The target is a YhcH/YjgK/YiaL family protein from Parachlamydiaceae.

Target sequence: MIIDDLSHANRYLPIHPLFKEAFEFILRAHTQSLPPQKIYLKDERLIAIVEAREGRKRGEVPLEAHKKYIDMQYTLSGQEEIGWKWKGECQHFSEPYQDERDIMFFSDQPSLWIPMVKNKFVIFFPEDAHAPFVSNEHINKIIVKIAIE

Starting minibinder sequence: GLDELEKLLAKLKKLIKELKKSDDREERKELKKELKALMKVFQKALIKFADDFFKDDNDDSDAERFLKILNKFDDYKKIFRFLDDDDDDDDDR

Here is the predicted structure of the unmutated complex.
């Protein structure tokens, strides 16, 4: 897991060849009022998701994890918290891995909570189980999915 | 670049301040028209800078300046929507 301020994005570009385009989209989308949508920036290799919905309560959000994609998440508006737990410590599947959706769910409690303050991004790798969209407010956010391969 | 964006931000701030102070209906209408036009120009300039940010030799300090500009633009958009909606409520439909 990587958590940093968006002003430091250049430090992380060497990790994956598509991180540059992922950060470029986030910077651009911050300037626009995009409706909720899914955008294929480079086919299935780089997918941007703009989501806007009411936040959920901590106890209502399962941990999720992915196998095929890295998740870069950035909150545009609202007070979001994201729960995190190392997948290797998750003991209780609530839903097993679904290949079509590239997702699995755990009922384990998060080990920590990440406050998504202004300009903060988070990168979740396949070993990072996360519980997003926790808030008392309406949340507008960007999720960029970066294919591992 | 960033100097140009900061100049646009200063102009936006000035017009918002003028709109807040104005009591004249025709002056407020003209200020809103100018603000809407400026916001469109500013948004296009921000998008262009964001598209080119990682292609150019921008460092962490440049990124910090840009994010401050973006955040202030977001704040001014919210303020303008409030001021525009407040005038509409005064019309008593």
């Amino acid at each position: 897991m990587i958590i940093d301020d968006l002003s430091h994005a250049n430090r992380y570009l060497p990790i994956h060849p598509l991180f540059k385009e992922a950060f470029e989209f986030i910077l651009r989308a911050h300037t626009q009022s995009l409706p909720p949508q899914k955008i294929y920036l480079k086919d299935e290799r780089l997918i941007a998701i703009v989501e806007a919905r009411e936040g959920r309560k901590r106890g209502e959000v399962p941990l999720e994890a992915h196998k095929k994609y890295i998740d870069m998440q950035y909150t545009l508006s609202g007070q979001e918290e994201i729960g995190w737990k190392w997948k290797g410590e998750c003991q209780h599947f609530s839903e097993p891995y679904q290949d079509e959706r590239d997702i699995m769910f755990f009922s384990d409690q998060p080990s920590l909570w990440i406050p998504m303050v202004k300009n903060k991004f988070v990168i979740f790798f396949p070993e990072d189980a996360h519980a997003p969209f926790v808030s008392n407010e309406h949340i507008n956010k960007i999720i960029v999915k970066i294919a591992i391969e | 670049g960033l100097d140009e964006l900061e100049k646009l931000l200063a102009k936006l701030k000035k017009l918002i301040k003028e709109l807040k102070k104005s009591d004249d209906r025709e002056e407020r209408k003209e200020l809103k028209k100018e603000l809407k036009a400026l916001m469109k120009v500013f948004q296009k300039a921000l998008i262009k800078f964001a598209d080119d940010f990682f292609k150019d030799d921008n460092d962490d300090s440049d990124a910090e300046r840009f994010l401050k500009i973006l955040n202030k633009f977001d704040d001014y958009k919210k303020i303008f929507r409030f001021l525009d909606d407040d005038d509409d409520d005064d019309d008593d439909r």

Every structure and outcome here comes from a structural model, so the effects are plausible predictions that no experiment has checked.

What happens when the binder takes the substitutions Gln43His/Asn71Leu? Gln43, in its second helix, hydrogen-bonds to the backbone of target Thr31. Asn71, in its third, lies against target Lys118 and hydrogen-bonds to Asn119.

Result: The mutant ranks far lower, and the model cannot place it reliably on the target. Histidine has less reach than glutamine and leucine's side chain cannot hydrogen-bond, but either substitution could be responsible. The starting design remains the incumbent.

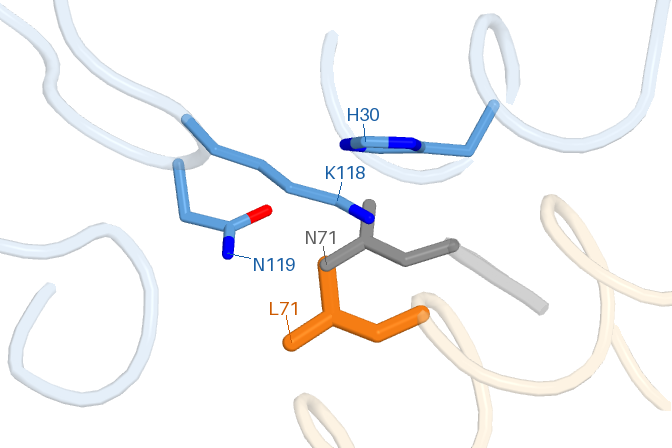
Asn71Leu beside target His30, Lys118 and Asn119, with the old side chain gray, the new one orange and target residues blue. The close-ups each come from a single predicted structure, whose polar contacts are dashed; a bond that most other predictions lack is treated as absent in the text.

How does Asp60Asn/Glu64Leu fare? Both sites are in the binder's third helix. Asp60 touches target His8 and forms a salt bridge with Arg11, while Glu64 only grazes Ser7.

Result: It ranks far worse, with no dependable binding arrangement. Neutral asparagine cannot keep the salt bridge, which is a plausible cause, although the leucine may contribute.

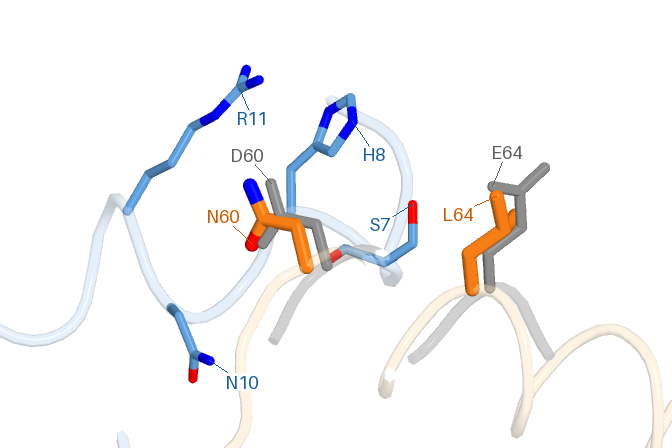
Asp60Asn/Glu64Leu near target Ser7, His8, Asn10 and Arg11.

What about Phe54Asn/Lys55Gln, in the loop between those helices? Phe54 nestles among target Ala9, Asn10, Leu13, Lys20, Phe23, Glu24 and Leu27. Lys55 just brushes target Lys20 and Glu24.

Result: This mutant underperforms badly in silico, and its position on the target is uncertain. A small polar amide is probably a poor filling for a partly hydrophobic pocket, though the two substitutions are not separated here.

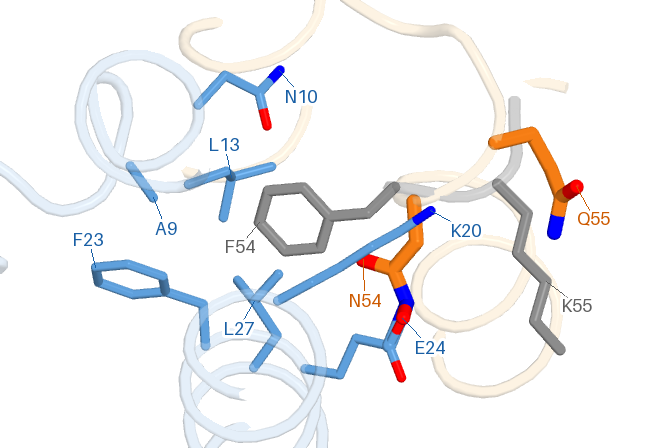
Phe54Asn/Lys55Gln with target Ala9, Asn10, Leu13, Lys20, Phe23, Glu24 and Leu27.

What does Ile47Arg do? Ile47, in the binder's second helix, rests against target Arg28 and Gln32.

Result: The ranking is about unchanged, and the incumbent stays. Arg47 touches target Gln32 and hydrogen-bonds to it, but leaves Arg28. The gain and loss may cancel, suggesting that this site does not need a hydrophobic residue.

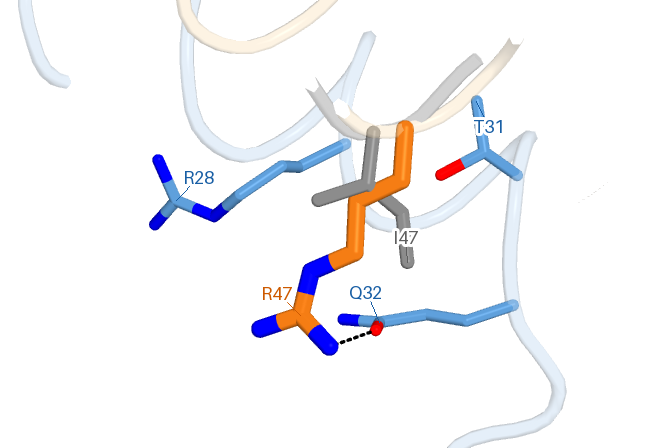
Ile47Arg beside target Arg28, Thr31 and Gln32.

And Ile47Asn, replacing the same isoleucine next to target Arg28 and Gln32?

Result: The mutant ranks higher and becomes the incumbent. Asn47 touches only target Gln32, while binder Ala50 gains contact with Thr31. A compact amide may suit these polar surroundings, but the contacts do not clearly explain the improvement.

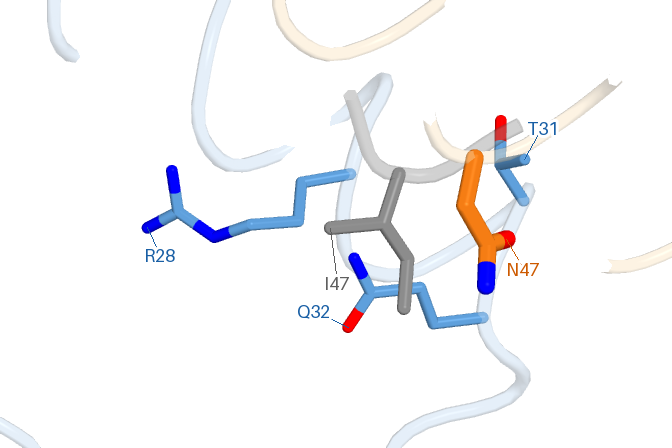
Ile47Asn beside target Arg28, Thr31 and Gln32.

With Asn47 in place, how does Glu64Gln/Leu67Val compare? Glu64 is at the fringe of target Ser7. Leu67, a turn further along the third helix, meets target Leu6, Ser7 and Asn119.

Result: It ranks far lower. Val67 keeps the same partners and Gln64 skims target Ser7 and His8. Elsewhere the contacts shuffle, with binder Ala50 leaving target Thr31 and Asp60 leaving His8. Valine is shorter than leucine and less comfortable in a helix, which could matter, but its effect is not isolated.

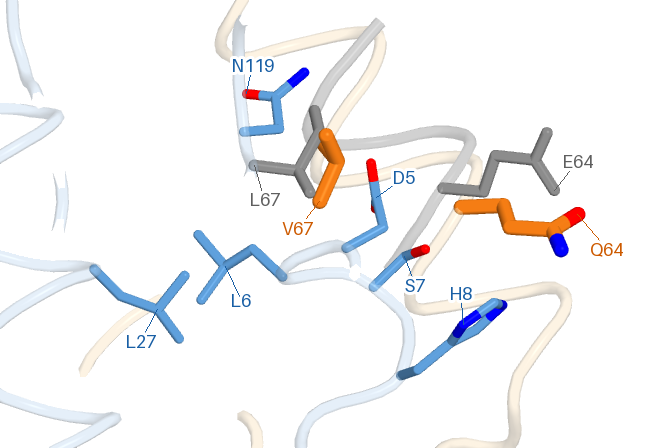
Glu64Gln/Leu67Val with target Asp5, Leu6, Ser7, His8, Leu27 and Asn119.

Where does Ala50Ile land? In the incumbent, Ala50 points its methyl group from the second helix toward target Leu27 and Thr31.

Result: This mutant outperforms the incumbent in silico and replaces it. Ile50 lies against target Leu27 and Arg28. Binder Gln43 and Leu46 settle against target Thr31, and Asn47 gains a backbone hydrogen bond with Arg28, although it leaves Gln32 and binder Asn58 and Asp60 lose contacts with target Asn10 and His8. The larger hydrophobic side chain probably fills space that alanine leaves empty.

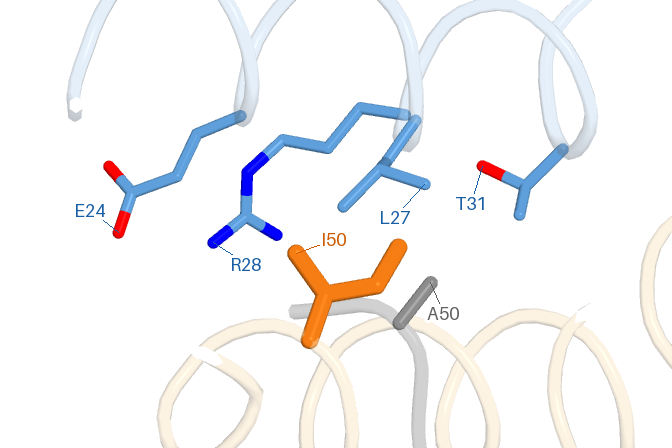
Ala50Ile among target Glu24, Leu27, Arg28 and Thr31.

What is the effect of Asp75Ile? In the design now carrying Asn47 and Ile50, Asp75 of the third helix forms a salt bridge with target Lys118.

Result: The mutant ranks worse. Ile75 finds no lasting partner, and binder Asp74 loses contact with target His30. The likely cost is a charge pair given up with no hydrophobic contact in return.

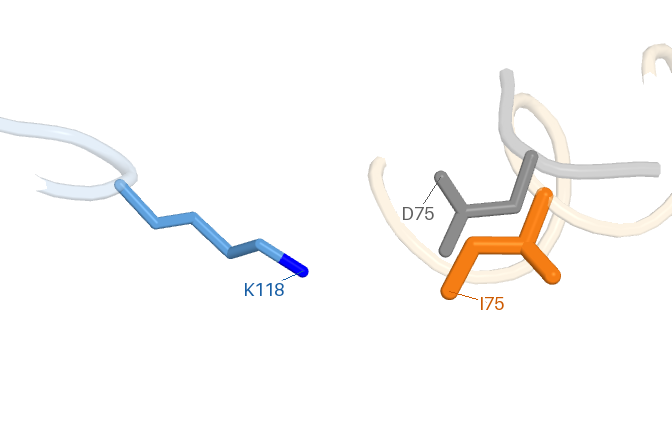
Asp75Ile and target Lys118.

What of Asn71Asp? The binder's Asn71 touches that same target Lys118 and hydrogen-bonds to Asn119.

Result: It ranks lower than the incumbent. Asp71 forms a salt bridge with target Lys118 but drops the bond to Asn119. Binder Leu70, Asp74 and Lys77 also lose interactions with target Leu27, His30 and Gln32, respectively. Another negative charge close to the binder's Asp74 and Asp75 may shift the helix, costing more than the salt bridge returns.

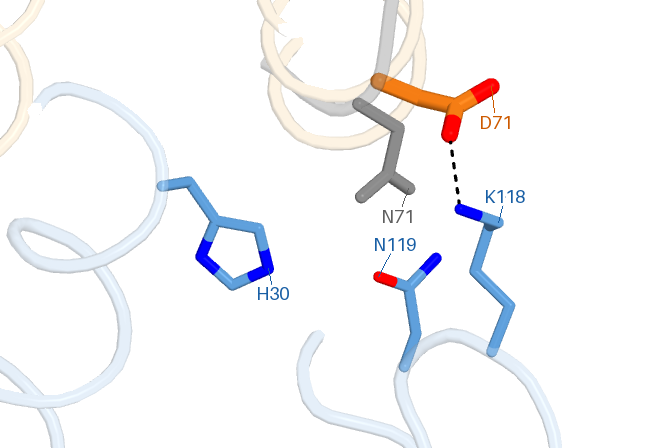
Asn71Asp near target His30, Lys118 and Asn119.

How does Gln43Arg/Asn71Gln rank? Gln43 touches target Thr31 and hydrogen-bonds to its backbone, and Asn71 still engages target Lys118 and Asn119.

Result: Higher, and both substitutions join the incumbent. Arg43 keeps the interactions with target Thr31, while Gln71 stays against Lys118 without the bond to Asn119, so that bond appears dispensable. Binder Asp74 gains a hydrogen bond to target His30, and binder Lys77 comes to rest on Gln32. The longer polar side chains may let the third helix seat better, but neither can take the credit alone.

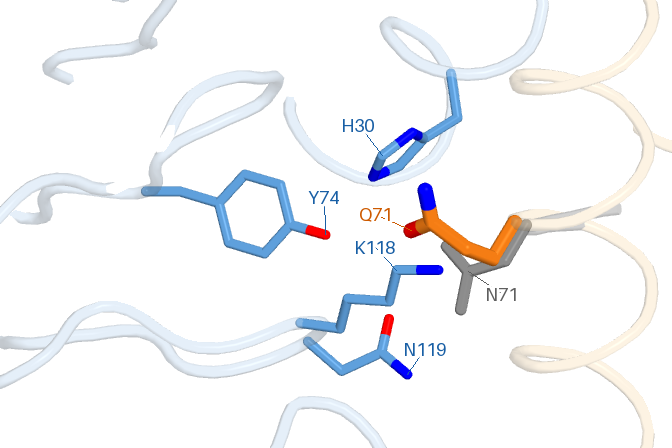
Asn71Gln with target His30, Tyr74, Lys118 and Asn119.

What follows from Asn47Ser? By now the binder's Asn47 has a backbone hydrogen bond with target Arg28 and another hydrogen bond to Thr31.

Result: The mutant ranks far worse. Ser47 bonds to target Arg28 but not Thr31, and binder Asp74 and Lys77 lose contacts with target His30 and Gln32. Polarity alone seems insufficient here, perhaps because serine is too short to link both partners.

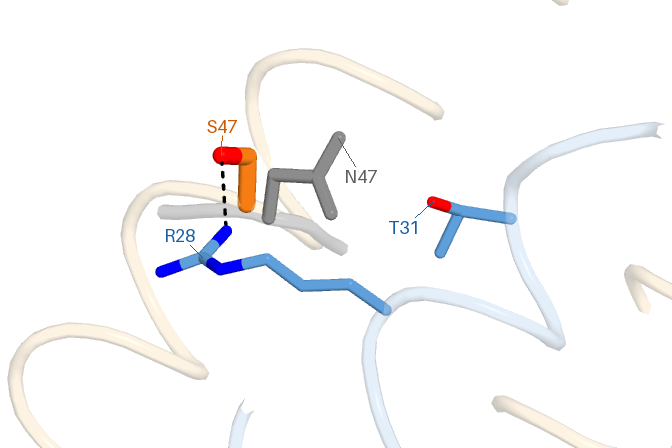
Asn47Ser beside target Arg28 and Thr31.

How does Leu67Thr compare? In the incumbent, Leu67 sits against target Leu6 and Ser7.

Result: It underperforms by a wide margin in silico. Thr67 keeps both neighbors, but further along the helix binder Leu70, Phe73 and Lys77 lose interactions with target Leu27, Thr31 and Gln32. Threonine, like the valine tried earlier, is short and branches near the backbone, so leucine's reach and preference for helices may be what counts.

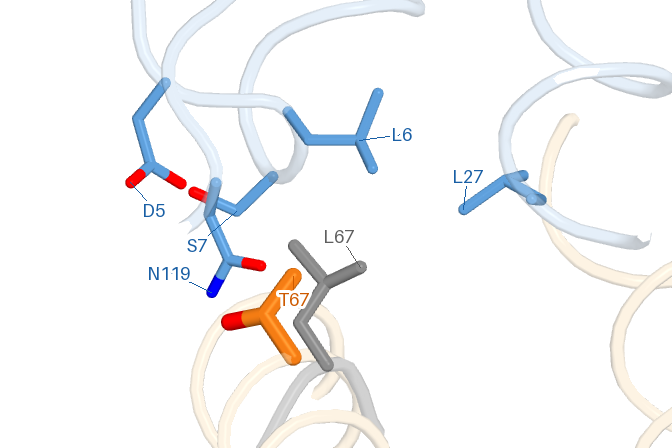
Leu67Thr with target Asp5, Leu6, Ser7, Leu27 and Asn119.

What happens with Phe54His? The binder's phenylalanine still occupies the target pocket lined by Ala9, Leu13, Phe23 and Leu27, alongside Asn10, Lys20 and Glu24.

Result: This mutant ranks far lower. His54 hydrogen-bonds to target Asn10 and stays near Leu13, Lys20 and Glu24, but loses Ala9, Phe23 and Leu27. Binder Asp74 and Asp75 lose their polar bonds too. Together with the earlier asparagine, this suggests that the pocket needs hydrophobic bulk, which a smaller, polar ring cannot supply.

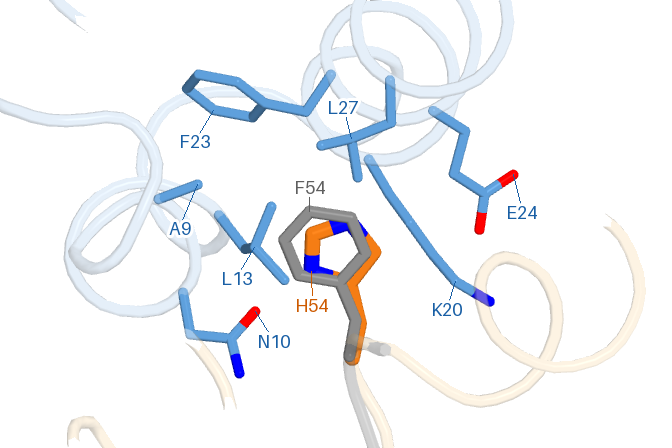
Phe54His among target Ala9, Asn10, Leu13, Lys20, Phe23, Glu24 and Leu27.

And Glu64Arg/Leu70Met, both in the third helix? Glu64 has only a glancing contact with target Ser7, whereas Leu70 leans on target Leu27 and His30.

Result: The pair ranks far worse. The new residues keep the same partners, yet binder Asp74, Asp75 and Lys77 lose interactions with target His30, Lys118 and Gln32. The charge reversal or methionine's flexibility might be responsible, but the local contacts do not settle it.

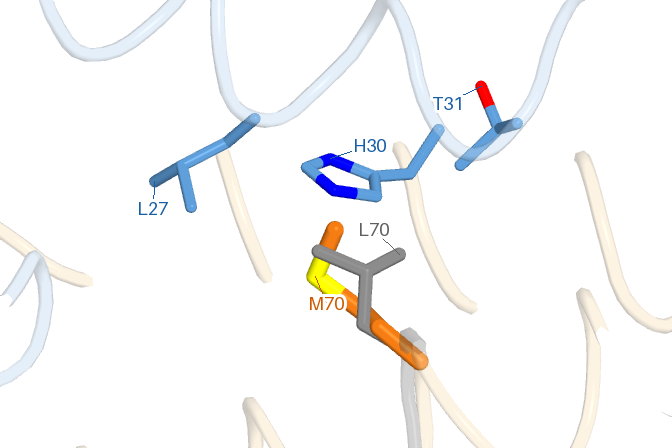
Leu70Met beside target Leu27, His30 and Thr31.

What does Phe73His change? Phe73, in the binder's third helix, lays its ring against target Thr31.

Result: In silico, the mutant falls far below the incumbent. His73 has no consistent contact with the target. Binder Arg43 fits less closely against Thr31 and Asp74 leaves His30, although Asp60 regains His8. The phenyl ring probably supports this whole patch in a way the more polar histidine cannot.

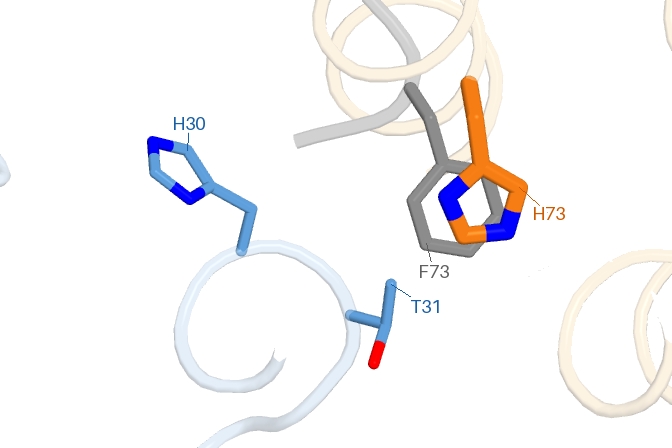
Phe73His near target His30 and Thr31.

How does Leu70Ala fare? The binder's Leu70 spans target Leu27 and His30.

Result: It ranks far lower. Ala70 reaches only His30. Binder Phe66 and Leu67 pick up target Leu27 and Asn119, but Arg43 and Asn47 lose interactions with Thr31, and Asp74 loses its hydrogen bond to His30. Trimming the leucine probably leaves a gap that its neighbors cannot fill without shifting.

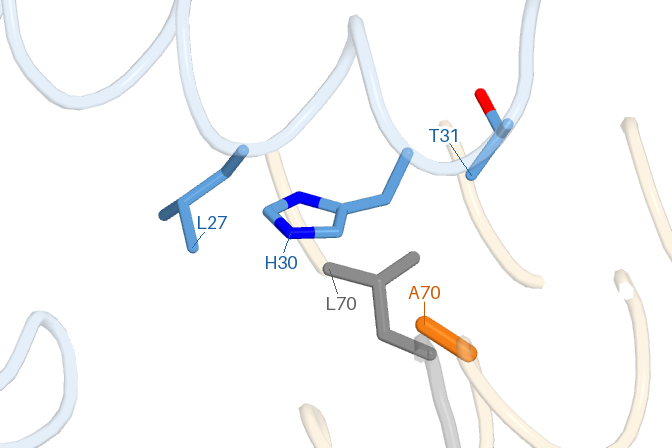
Leu70Ala beside target Leu27, His30 and Thr31.

The best design overall carries Gln43Arg/Ile47Asn/Ala50Ile/Asn71Gln. It ranks far higher than the starting design, and its interface is predicted with confidence.

Final sequence: GLDELEKLLAKLKKLIKELKKSDDREERKELKKELKALMKVFRKALNKFIDDFFKDDNDDSDAERFLKILQKFDDYKKIFRFLDDDDDDDDDR

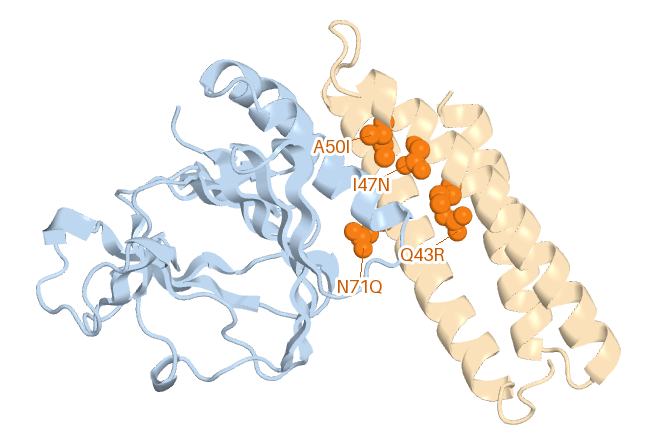
The final complex, with the target pale blue, the binder pale orange and the side chains that differ from the start as orange spheres.

So what does this target want from a binder? The predictions favor substantial hydrophobic side chains at the center: Phe54 in the pocket by target Leu13, Phe23 and Leu27, Ile50 and Leu70 against Leu27, Leu67 against Leu6 and Ser7, and Phe73 over Thr31.

Around that center, they favor polar side chains of suitable length and charge. Binder Asn47 links target Arg28 and Thr31, and Arg43 and Gln71, supported only as a pair, meet Thr31 and Lys118. Binder Asp75 is worth keeping for its salt bridge with target Lys118. Asp60 with target Arg11 and Asp51 with target Arg28 probably help as well, though Asp60 is never varied alone and Asp51 not at all.

The models argue against histidine in place of either Phe54 or Phe73, against shortening Asn47, Leu67 or Leu70, and against aspartate at position 71. A new hydrogen bond or salt bridge is not enough to raise predicted affinity when the surrounding fit loosens, particularly along target His30 to Gln32, where many of the lower-ranking mutants lose contact.